User: A proline sits at the start of a helix on this target, a fungal phosphoglycerate mutase-like protein, and several side chains of a 92-residue minibinder gather around it.

The target sequence is: MAGRIHVIRHAEAIHNITKDFTLHDPGLTPLGKSQASALPQTFPHAHKIGLIISSPLRRTIQTTLLAFSHVLDKSYYPDSQGGIPNGAKLVLDPKLQERSAEPCDTGSTREILGKEFPGLEFGVLDEGWIEKARFYAVDDGSVEERARRVRGELKGYVEELRRREGGRERRDVVVVTHGVFMRFLVGDQGFDLPKAEWKSFYVEEGNGGSILVPVGGGD

The starting binder is: MSLRERILEAARKFLKENKIKDPEKIIKFIEEVLDEIPEEDLDELAKDIENMSPGVAFYYFLSFIVEKGLFVPEELAEIYEIFRRLNKDDRH

A model of the two together, with the target as the first chain:
Amino acid sequence: MAGRIHVIRHAEAIHNITKDFTLHDPGLTPLGKSQASALPQTFPHAHKIGLIISSPLRRTIQTTLLAFSHVLDKSYYPDSQGGIPNGAKLVLDPKLQERSAEPCDTGSTREILGKEFPGLEFGVLDEGWIEKARFYAVDDGSVEERARRVRGELKGYVEELRRREGGRERRDVVVVTHGVFMRFLVGDQGFDLPKAEWKSFYVEEGNGGSILVPVGGGD
Amino acid sequence: MSLRERILEAARKFLKENKIKDPEKIIKFIEEVLDEIPEEDLDELAKDIENMSPGVAFYYFLSFIVEKGLFVPEELAEIYEIFRRLNKDDRH
Repeated sequence: MAGRIHVIRHAEAIHNITKDFTLHDPGLTPLGKSQASALPQTFPHAHKIGLIISSPLRRTIQTTLLAFSHVLDKSYYPDSQGGIPNGAKLVLDPKLQERSAEPCDTGSTREILGKEFPGLEFGVLDEGWIEKARFYAVDDGSVEERARRVRGELKGYVEELRRREGGRERRDVVVVTHGVFMRFLVGDQGFDLPKAEWKSFYVEEGNGGSILVPVGGGD
Repeated sequence: MSLRERILEAARKFLKENKIKDPEKIIKFIEEVLDEIPEEDLDELAKDIENMSPGVAFYYFLSFIVEKGLFVPEELAEIYEIFRRLNKDDRH
């Protein structure tokens, strides 16, 4: 049985309340930190997570660590900070970043992220993602291409997790991302998910590539 | 400027701009809460708001005292709710 994709919107961030989109890469508010920390009490699939893919914007990393650090394998997050043996893989993927070029949706350098999140590795991030240009441009076509790439990668991740002999229990993938980008990712421009909430999907093959199909919504 | 001064100045601005009744009573409650916050929490708060504008810092302070489970006078909780309603934005 194929694993599920759980798409999660980051918890409340400072720009969400202040309407000050000139704040660069803002973090979570105290309410946002409480929202993220409460996810384990309401999210029933934590022990099934084999992979977490997060946008590298600060608010999504904070949401990920507050909600799921106790799920992460110690090779991806130190056990002194919550990592466990035989836990989930962590991927920081700039394809998941929010759409706009406003400062609030613009990323931080590896140096800045490394200082804030010392237990994580940022060396694989290409700092070119911060510029919102070329592959990361903000037009609908560019954002759709990022979403298409992510959907195809999710198909591959789910298949890989299913085939692992020791990974049968950890078949699910968590995606921590942003309100506008997730509309492109799920293929529904009307999709509206509250902060720190999730929706589950299966990844399936459609005529134009991989698609996300809601769990329980019309099977 | 000190953490205390930043919070009180931002609070006075918010109360005036939103025509909140009896602003000096609210300021007194803020002062009392600031006096009761443990030093380690004050250090955390000061670090968190270091680069924030006054309005952002004031919201952060209100959210901080509520979500940390600190004792919060009802009047400040009401101000927090008012702030949240005035600044709600579900984008980004």

How does the binder sit?

Advisor: Its fourth helix lies across that proline, the target's Pro30, and reaches the target's Ile14, Ile17 and Thr18. Its C-terminal tail runs toward the target's Arg9, His10 and His15. All structures and outcomes here are model predictions, and experiments might show something different. Each round is compared with the baseline, the best design up to that point.

User: What happens on changing the binder's Phe64 to Tyr?

Advisor: The change is predicted to be strongly deleterious. Phe64, in the fourth helix, rests against the target's Pro30, a natural match of nonpolar rings. With Tyr, the binder has no reliable placement. The added hydroxyl may be hard to accommodate, and Phe stays.

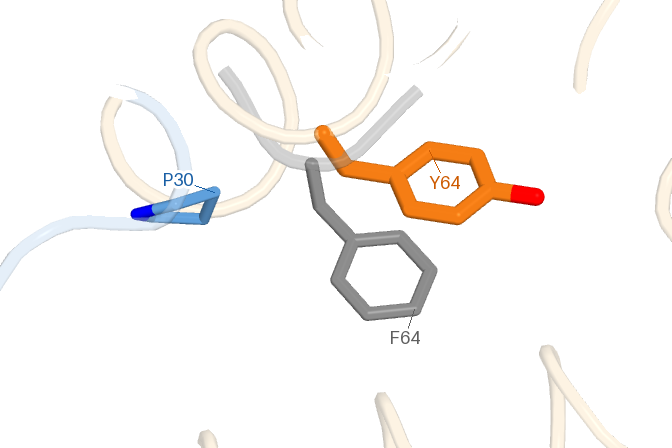
Phe64 to Tyr beside the target's Pro30, with the old side chain gray, the new one orange and target residues blue. Each close-up shows one of several predicted models, with close polar atoms joined by dashes; the text goes by what most predictions agree on, which may be fewer bonds.

User: And Asp48 to Gln, in the third helix?

Advisor: It ranks far lower. Asp48 forms a salt bridge with the target's Lys33, which uncharged Gln cannot do. Losing that attraction may matter, though the variant's position is too uncertain to tell. Asp is kept.

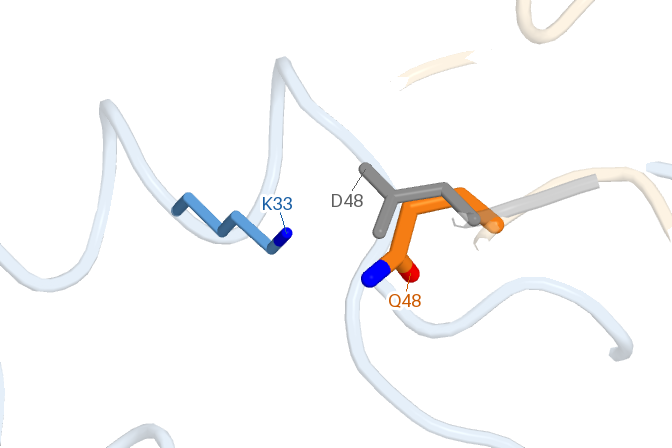
Asp48 to Gln near the target's Lys33, with the variant laid onto the earlier pose.

User: What about Val56 to Ser, in the fourth helix?

Advisor: This is predicted to strengthen binding, and it becomes the baseline. Val only leans on the target's Thr18. Ser keeps that contact, touches the target's Ile14 and hydrogen bonds to its Thr18 and Asp20, so a small hydroxyl side chain seems to suit this partly polar spot. The binder's Ser53 also bonds to Asp20, and its Tyr59 now meets Ile14.

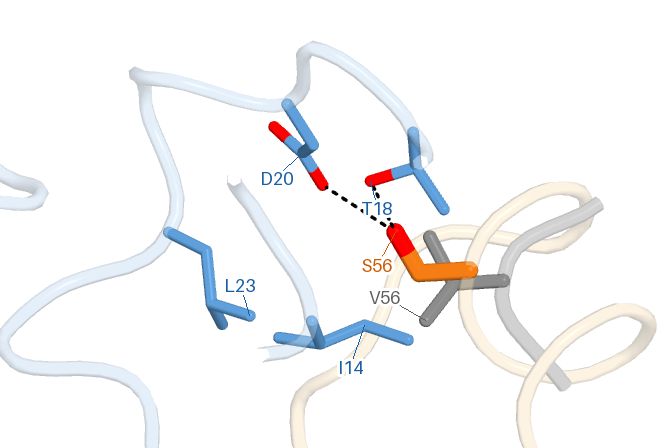
Val56 to Ser among the target's Ile14, Thr18, Asp20 and Leu23.

User: How does Arg91 to Pro fare in the tail?

Advisor: It is predicted to be neutral, so Arg stays. Arg91 only grazes the target's Glu98 and Val180, whereas Pro sits against Val180 and makes a backbone hydrogen bond with the target's Gly179. The binder's Asp90 gains the target's Phe21, but its His92 loses the target's Glu102 and Cys104. These shifts may cancel out.

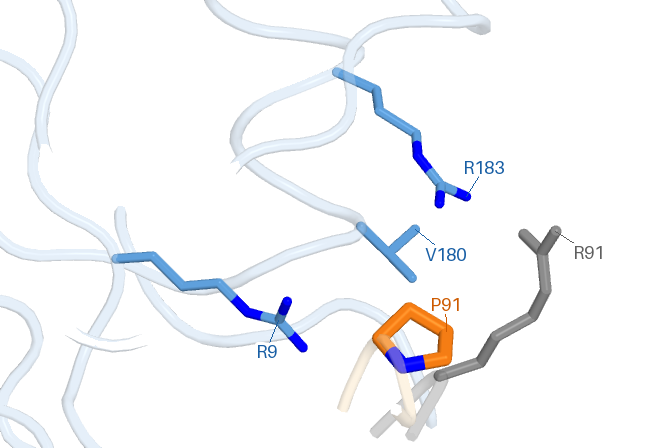
Arg91 to Pro near the target's Arg9, Val180 and Arg183.

User: What does Ser63 to Ile do in the fourth helix?

Advisor: It underperforms badly in silico and is dropped. Ser63 fits against the target's Pro30 and hydrogen bonds to the backbone of its Leu31. Ile has no hydroxyl and is probably too bulky for so close an approach; no dependable binding position emerges.

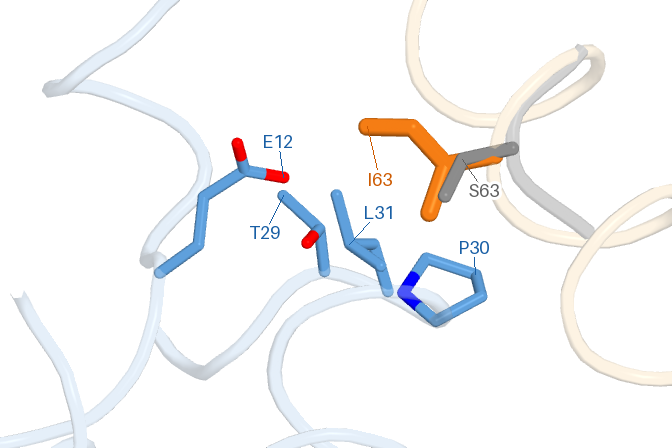
Ser63 to Ile by the target's Thr29, Pro30 and Leu31, with the variant laid onto the earlier pose.

User: Suppose Phe83 goes to Leu and His92 to Arg together.

Advisor: The pair comes out far behind in the prediction and is discarded. Phe83, in the fifth helix, touches the target's Ile17. His92, ending the tail, nestles among the target's His15, Phe21, Glu102, Cys104 and Asp105, hydrogen bonding to Asp105. Neither replacement holds a lasting contact, and the binder's Ser56 and Tyr59 lose the target's Ile14. Its Asp90 does gain a salt bridge to the target's Lys19. Either change could be responsible.

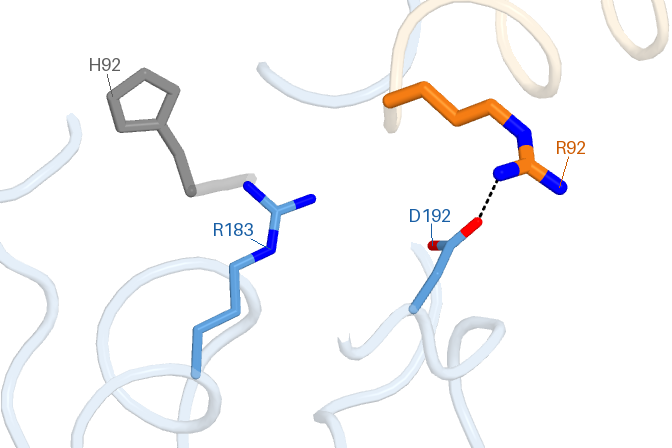
His92 to Arg with the target's Arg183 and Asp192, the old binder laid onto the new pose.

User: And Tyr80 to Glu, in the fifth helix?

Advisor: Binding is predicted to weaken sharply, so Tyr remains. It merely brushes the target's Leu31, Glu makes no stable contact, and the binder's Ser56 slips off the target's Thr18. These small losses hardly explain the drop; perhaps the ring supports the binder's own fold.

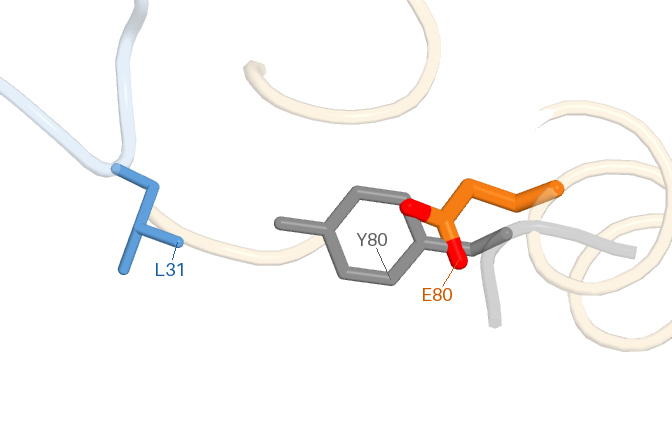
Tyr80 to Glu near the target's Leu31.

User: What about Tyr60 to Phe with Phe64 to Ala?

Advisor: That round ranks much lower, and both changes are set aside. Tyr60, in the fourth helix, covers the target's Ile14, Thr29 and Pro30 and hydrogen bonds to its Lys33. Phe lacks the hydroxyl, while Ala64 removes a ring from beside Pro30. The binder cannot be placed with confidence, and the two effects cannot be separated.

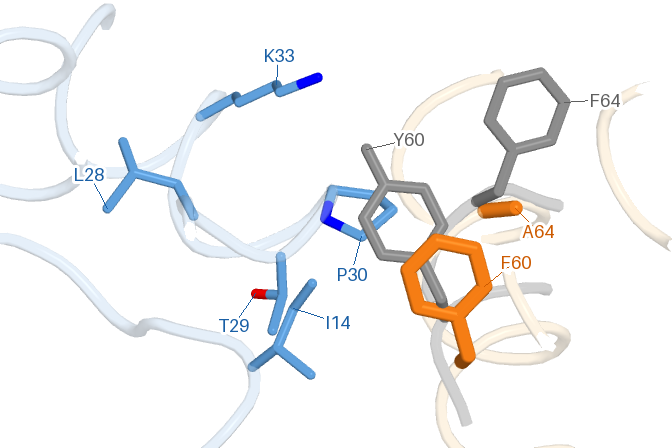
Tyr60 to Phe and Phe64 to Ala near the target's Ile14, Thr29, Pro30 and Lys33.

User: How about Met52 to Asn with Glu67 to Tyr?

Advisor: Together they are predicted to be highly deleterious, leaving the baseline unchanged. Met52, in a loop, lies against the target's Ile14, a poor partner for polar Asn. Glu67, in the fourth helix, runs along the target's Pro30 and Leu31 and hydrogen bonds to its Ser34, an arrangement a rigid ring may not reproduce. With no trustworthy complex, either explanation is possible.

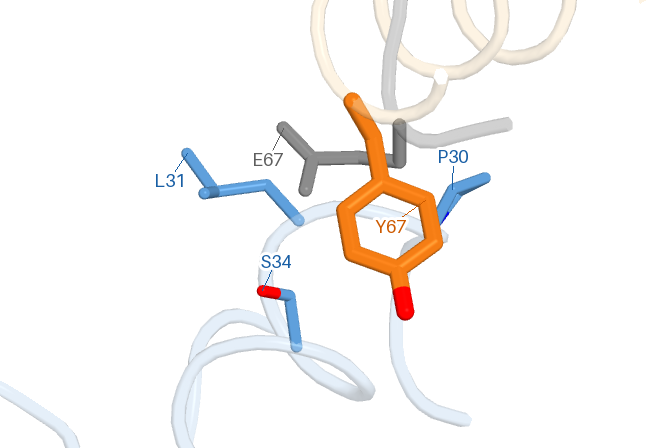
Glu67 to Tyr by the target's Pro30, Leu31 and Ser34.

User: What happens with Arg84 to Trp, in the fifth helix?

Advisor: It falls far behind in the prediction, and Arg is retained. Arg84 forms a salt bridge with the target's Glu12 and touches its Leu31. Trp keeps neither, and the binder's Ser56 loses its packing against the target's Thr18. A long, positive side chain appears better suited here.

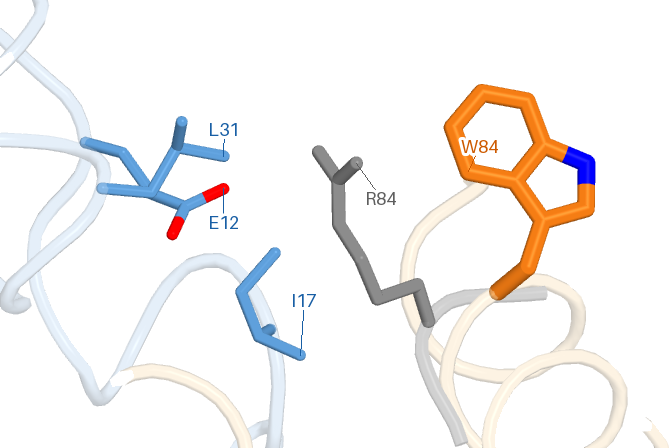
Arg84 to Trp near the target's Glu12, Ile17 and Leu31.

User: And Met52 to Phe combined with Arg91 to Pro?

Advisor: This combination outperforms the baseline in silico, and both changes carry forward. Phe52 keeps Met's contact with the target's Ile14 and extends to its Leu23. Pro91 rests on the target's Gly179 and Val180, with backbone hydrogen bonds to its Arg9 and Gly179, though the binder's His92 loses the target's Glu102. Since Pro91 alone is predicted to be neutral, Phe52's wider nonpolar coverage probably makes the difference, by itself or in concert with Pro.

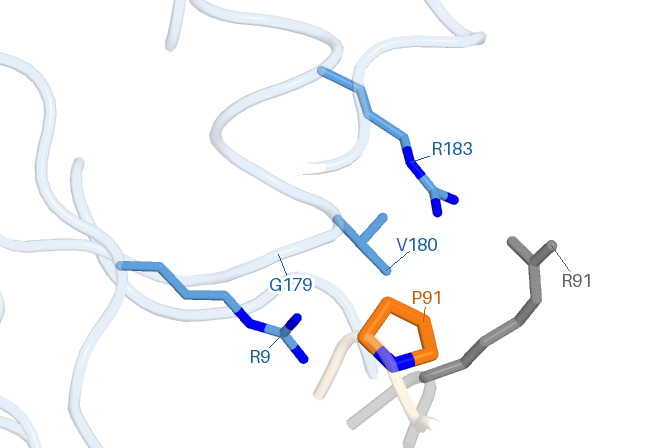
Arg91 to Pro beside the target's Arg9, Gly179, Val180 and Arg183.

User: What about Ser63 to Glu with Phe64 to Leu?

Advisor: They are predicted to weaken binding greatly and are not kept. Both positions face the target's Pro30. Glu is longer than Ser and cannot donate a hydrogen bond to the target's Leu31 backbone, while Leu lacks Phe's flat face. No convincing docking results, and neither change can be singled out.

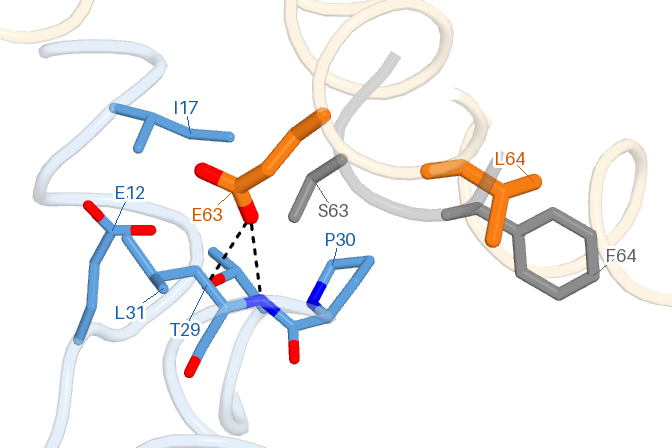
Ser63 to Glu and Phe64 to Leu around the target's Thr29, Pro30 and Leu31.

User: How does Asp90 to Asn do in the tail?

Advisor: It is predicted to be beneficial and joins the baseline. Asp90 touches the target's Phe21 and bonds through its own backbone to the target's Arg9 and Asn16. Asn keeps these and adds hydrogen bonds to the backbone of the target's His15 and Asn16, and to the Asn16 side chain. The likely reason is that an amide can donate hydrogen bonds as well as accept them. The binder's His92 gives up its bond to Asn16, while its Phe83 reaches the target's Thr18 and its Asp89 meets the target's Lys195.

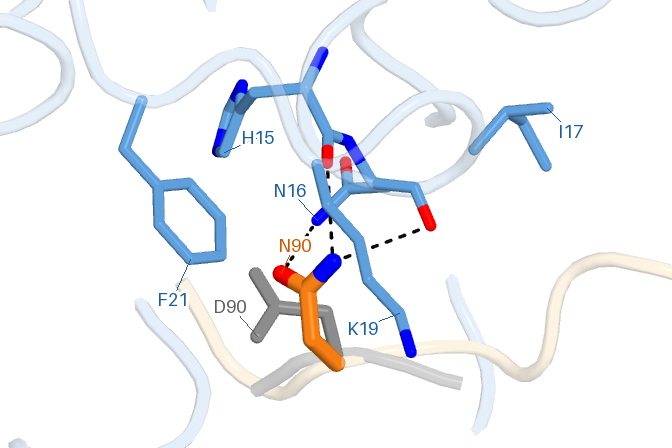
Asp90 to Asn among the target's His15, Asn16, Ile17, Lys19 and Phe21.

User: And Glu44 to Ala, in the third helix?

Advisor: It ranks about level, so Glu stays. Glu44 only skims the target's Lys33 and Ala makes no lasting contact, suggesting little is at stake. A new backbone hydrogen bond from the binder's Lys88 to the target's Lys19 brings no evident advantage.

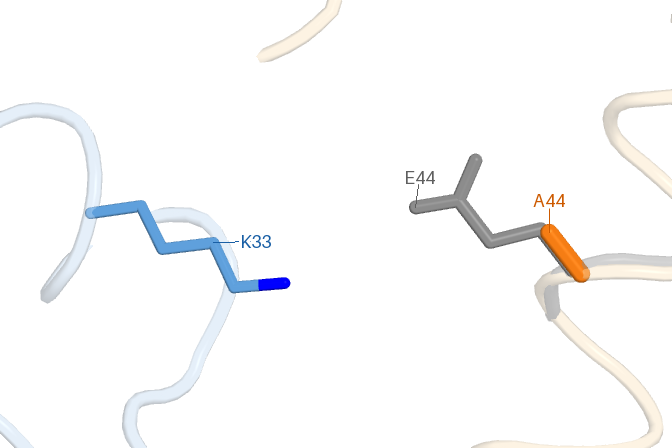
Glu44 to Ala near the target's Lys33.

User: What does Lys25 to Glu do in the second helix?

Advisor: The charge reversal is predicted to be neutral and is not adopted. Neither side chain engages the target, which probably explains the indifference.

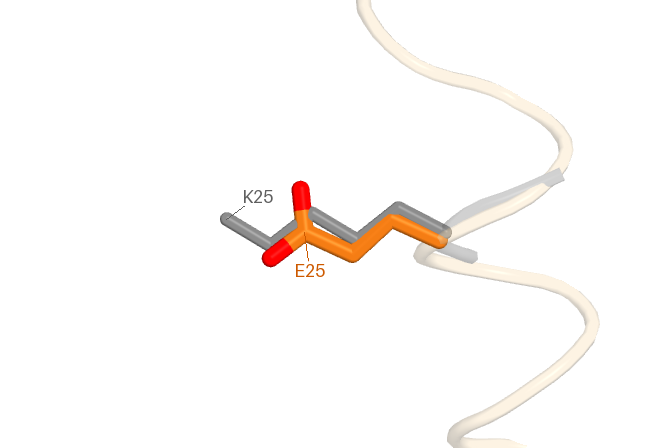
Lys25 to Glu, with no target residue close enough to draw.

User: What about the binder's Ile30 to Ser with Glu67 to Met?

Advisor: The pair ranks far lower and is rejected. Ile30, in the second helix, has no stable target contact, but Ser there might loosen the fold. Met67 lacks the carboxylate that bonds to the target's Ser34. The complex is too uncertain to say which matters.

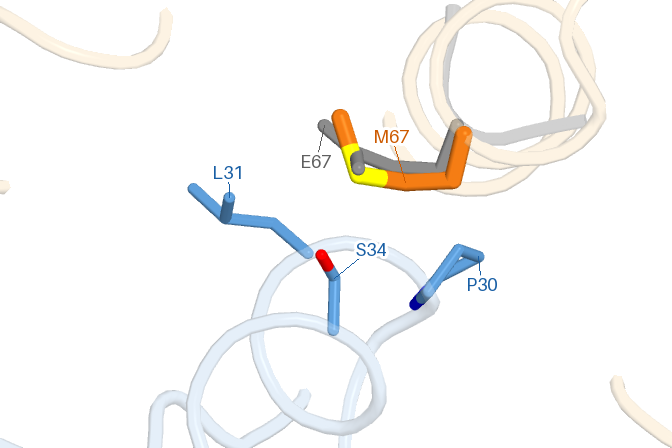
Glu67 to Met by the target's Pro30, Leu31 and Ser34.

User: And Asp48 to Met with Tyr59 to Lys?

Advisor: This underperforms heavily in silico, so both original residues stay. Asp48 is now only at the fringe of the target's Lys33. Tyr59, in the fourth helix, hydrogen bonds to the target's Glu12 and lies against its Ile14 and Ile17, a dual role Lys may fill poorly. The binder finds no reliable position, but since replacing Asp48 alone also ranks far lower, Lys59 cannot simply take the blame.

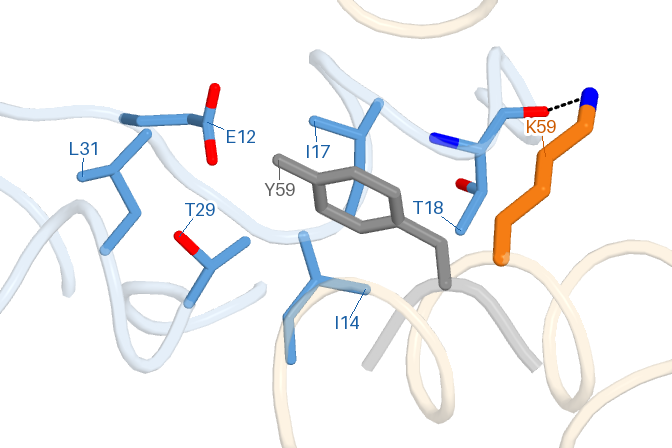
Tyr59 to Lys among the target's Glu12, Ile14, Ile17 and Thr18.

User: How does Tyr60 to Trp fare?

Advisor: It comes out well behind in the prediction, a large drop, and Tyr is kept. Tyr60 spans the target's Ile14, Thr29 and Pro30, while Trp holds only Pro30, suggesting the larger ring fits poorly. The binder's Ser53 bonds to the target's Asp20 and its Tyr59 touches the target's Thr18, but its Asp89 approaches the like-charged target Asp192.

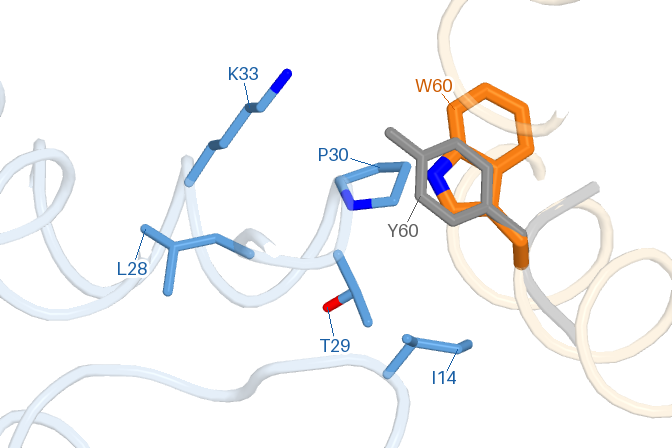
Tyr60 to Trp near the target's Ile14, Thr29, Pro30 and Lys33.

User: Which design is best overall?

Advisor: The one carrying Met52 to Phe, Val56 to Ser, Asp90 to Asn and Arg91 to Pro. It ranks far higher than the start, with a confidently predicted interface.

Its sequence is: MSLRERILEAARKFLKENKIKDPEKIIKFIEEVLDEIPEEDLDELAKDIENFSPGSAFYYFLSFIVEKGLFVPEELAEIYEIFRRLNKDNPH

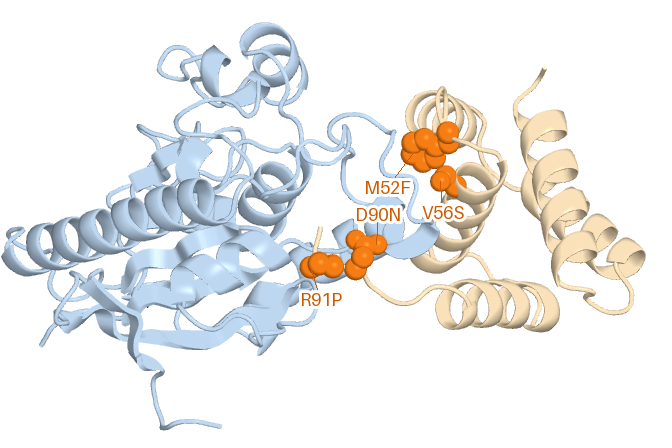
The final complex, with the target pale blue, the binder pale orange and side chains that differ from the start as orange spheres.

User: So what does this target want from a binder?

Advisor: Around the target's Pro30, the predictions favor the binder's Tyr60 and Phe64 for ring packing, a small Ser63 bonding to the target's Leu31 backbone, and Glu67 reaching the target's Ser34. Near the target's Ile14, they favor a broad nonpolar Phe52, a small hydroxyl at 56 for the target's Thr18, and Tyr59 and a positive Arg84 to meet the target's Glu12.

In the tail, they favor an amide at 90 for the target's His15 and Asn16, with Pro91 against the target's Val180 and His92 bonding to its Asp105. Support for Phe52, Tyr59, Glu67 and His92 comes from contacts and paired changes, so it is less direct.

The predictions argue against bulkier side chains at binder positions 60, 63 and 64, against removing the charge at 84, and against assuming that Asp48 or Tyr80 is expendable because it makes so little contact.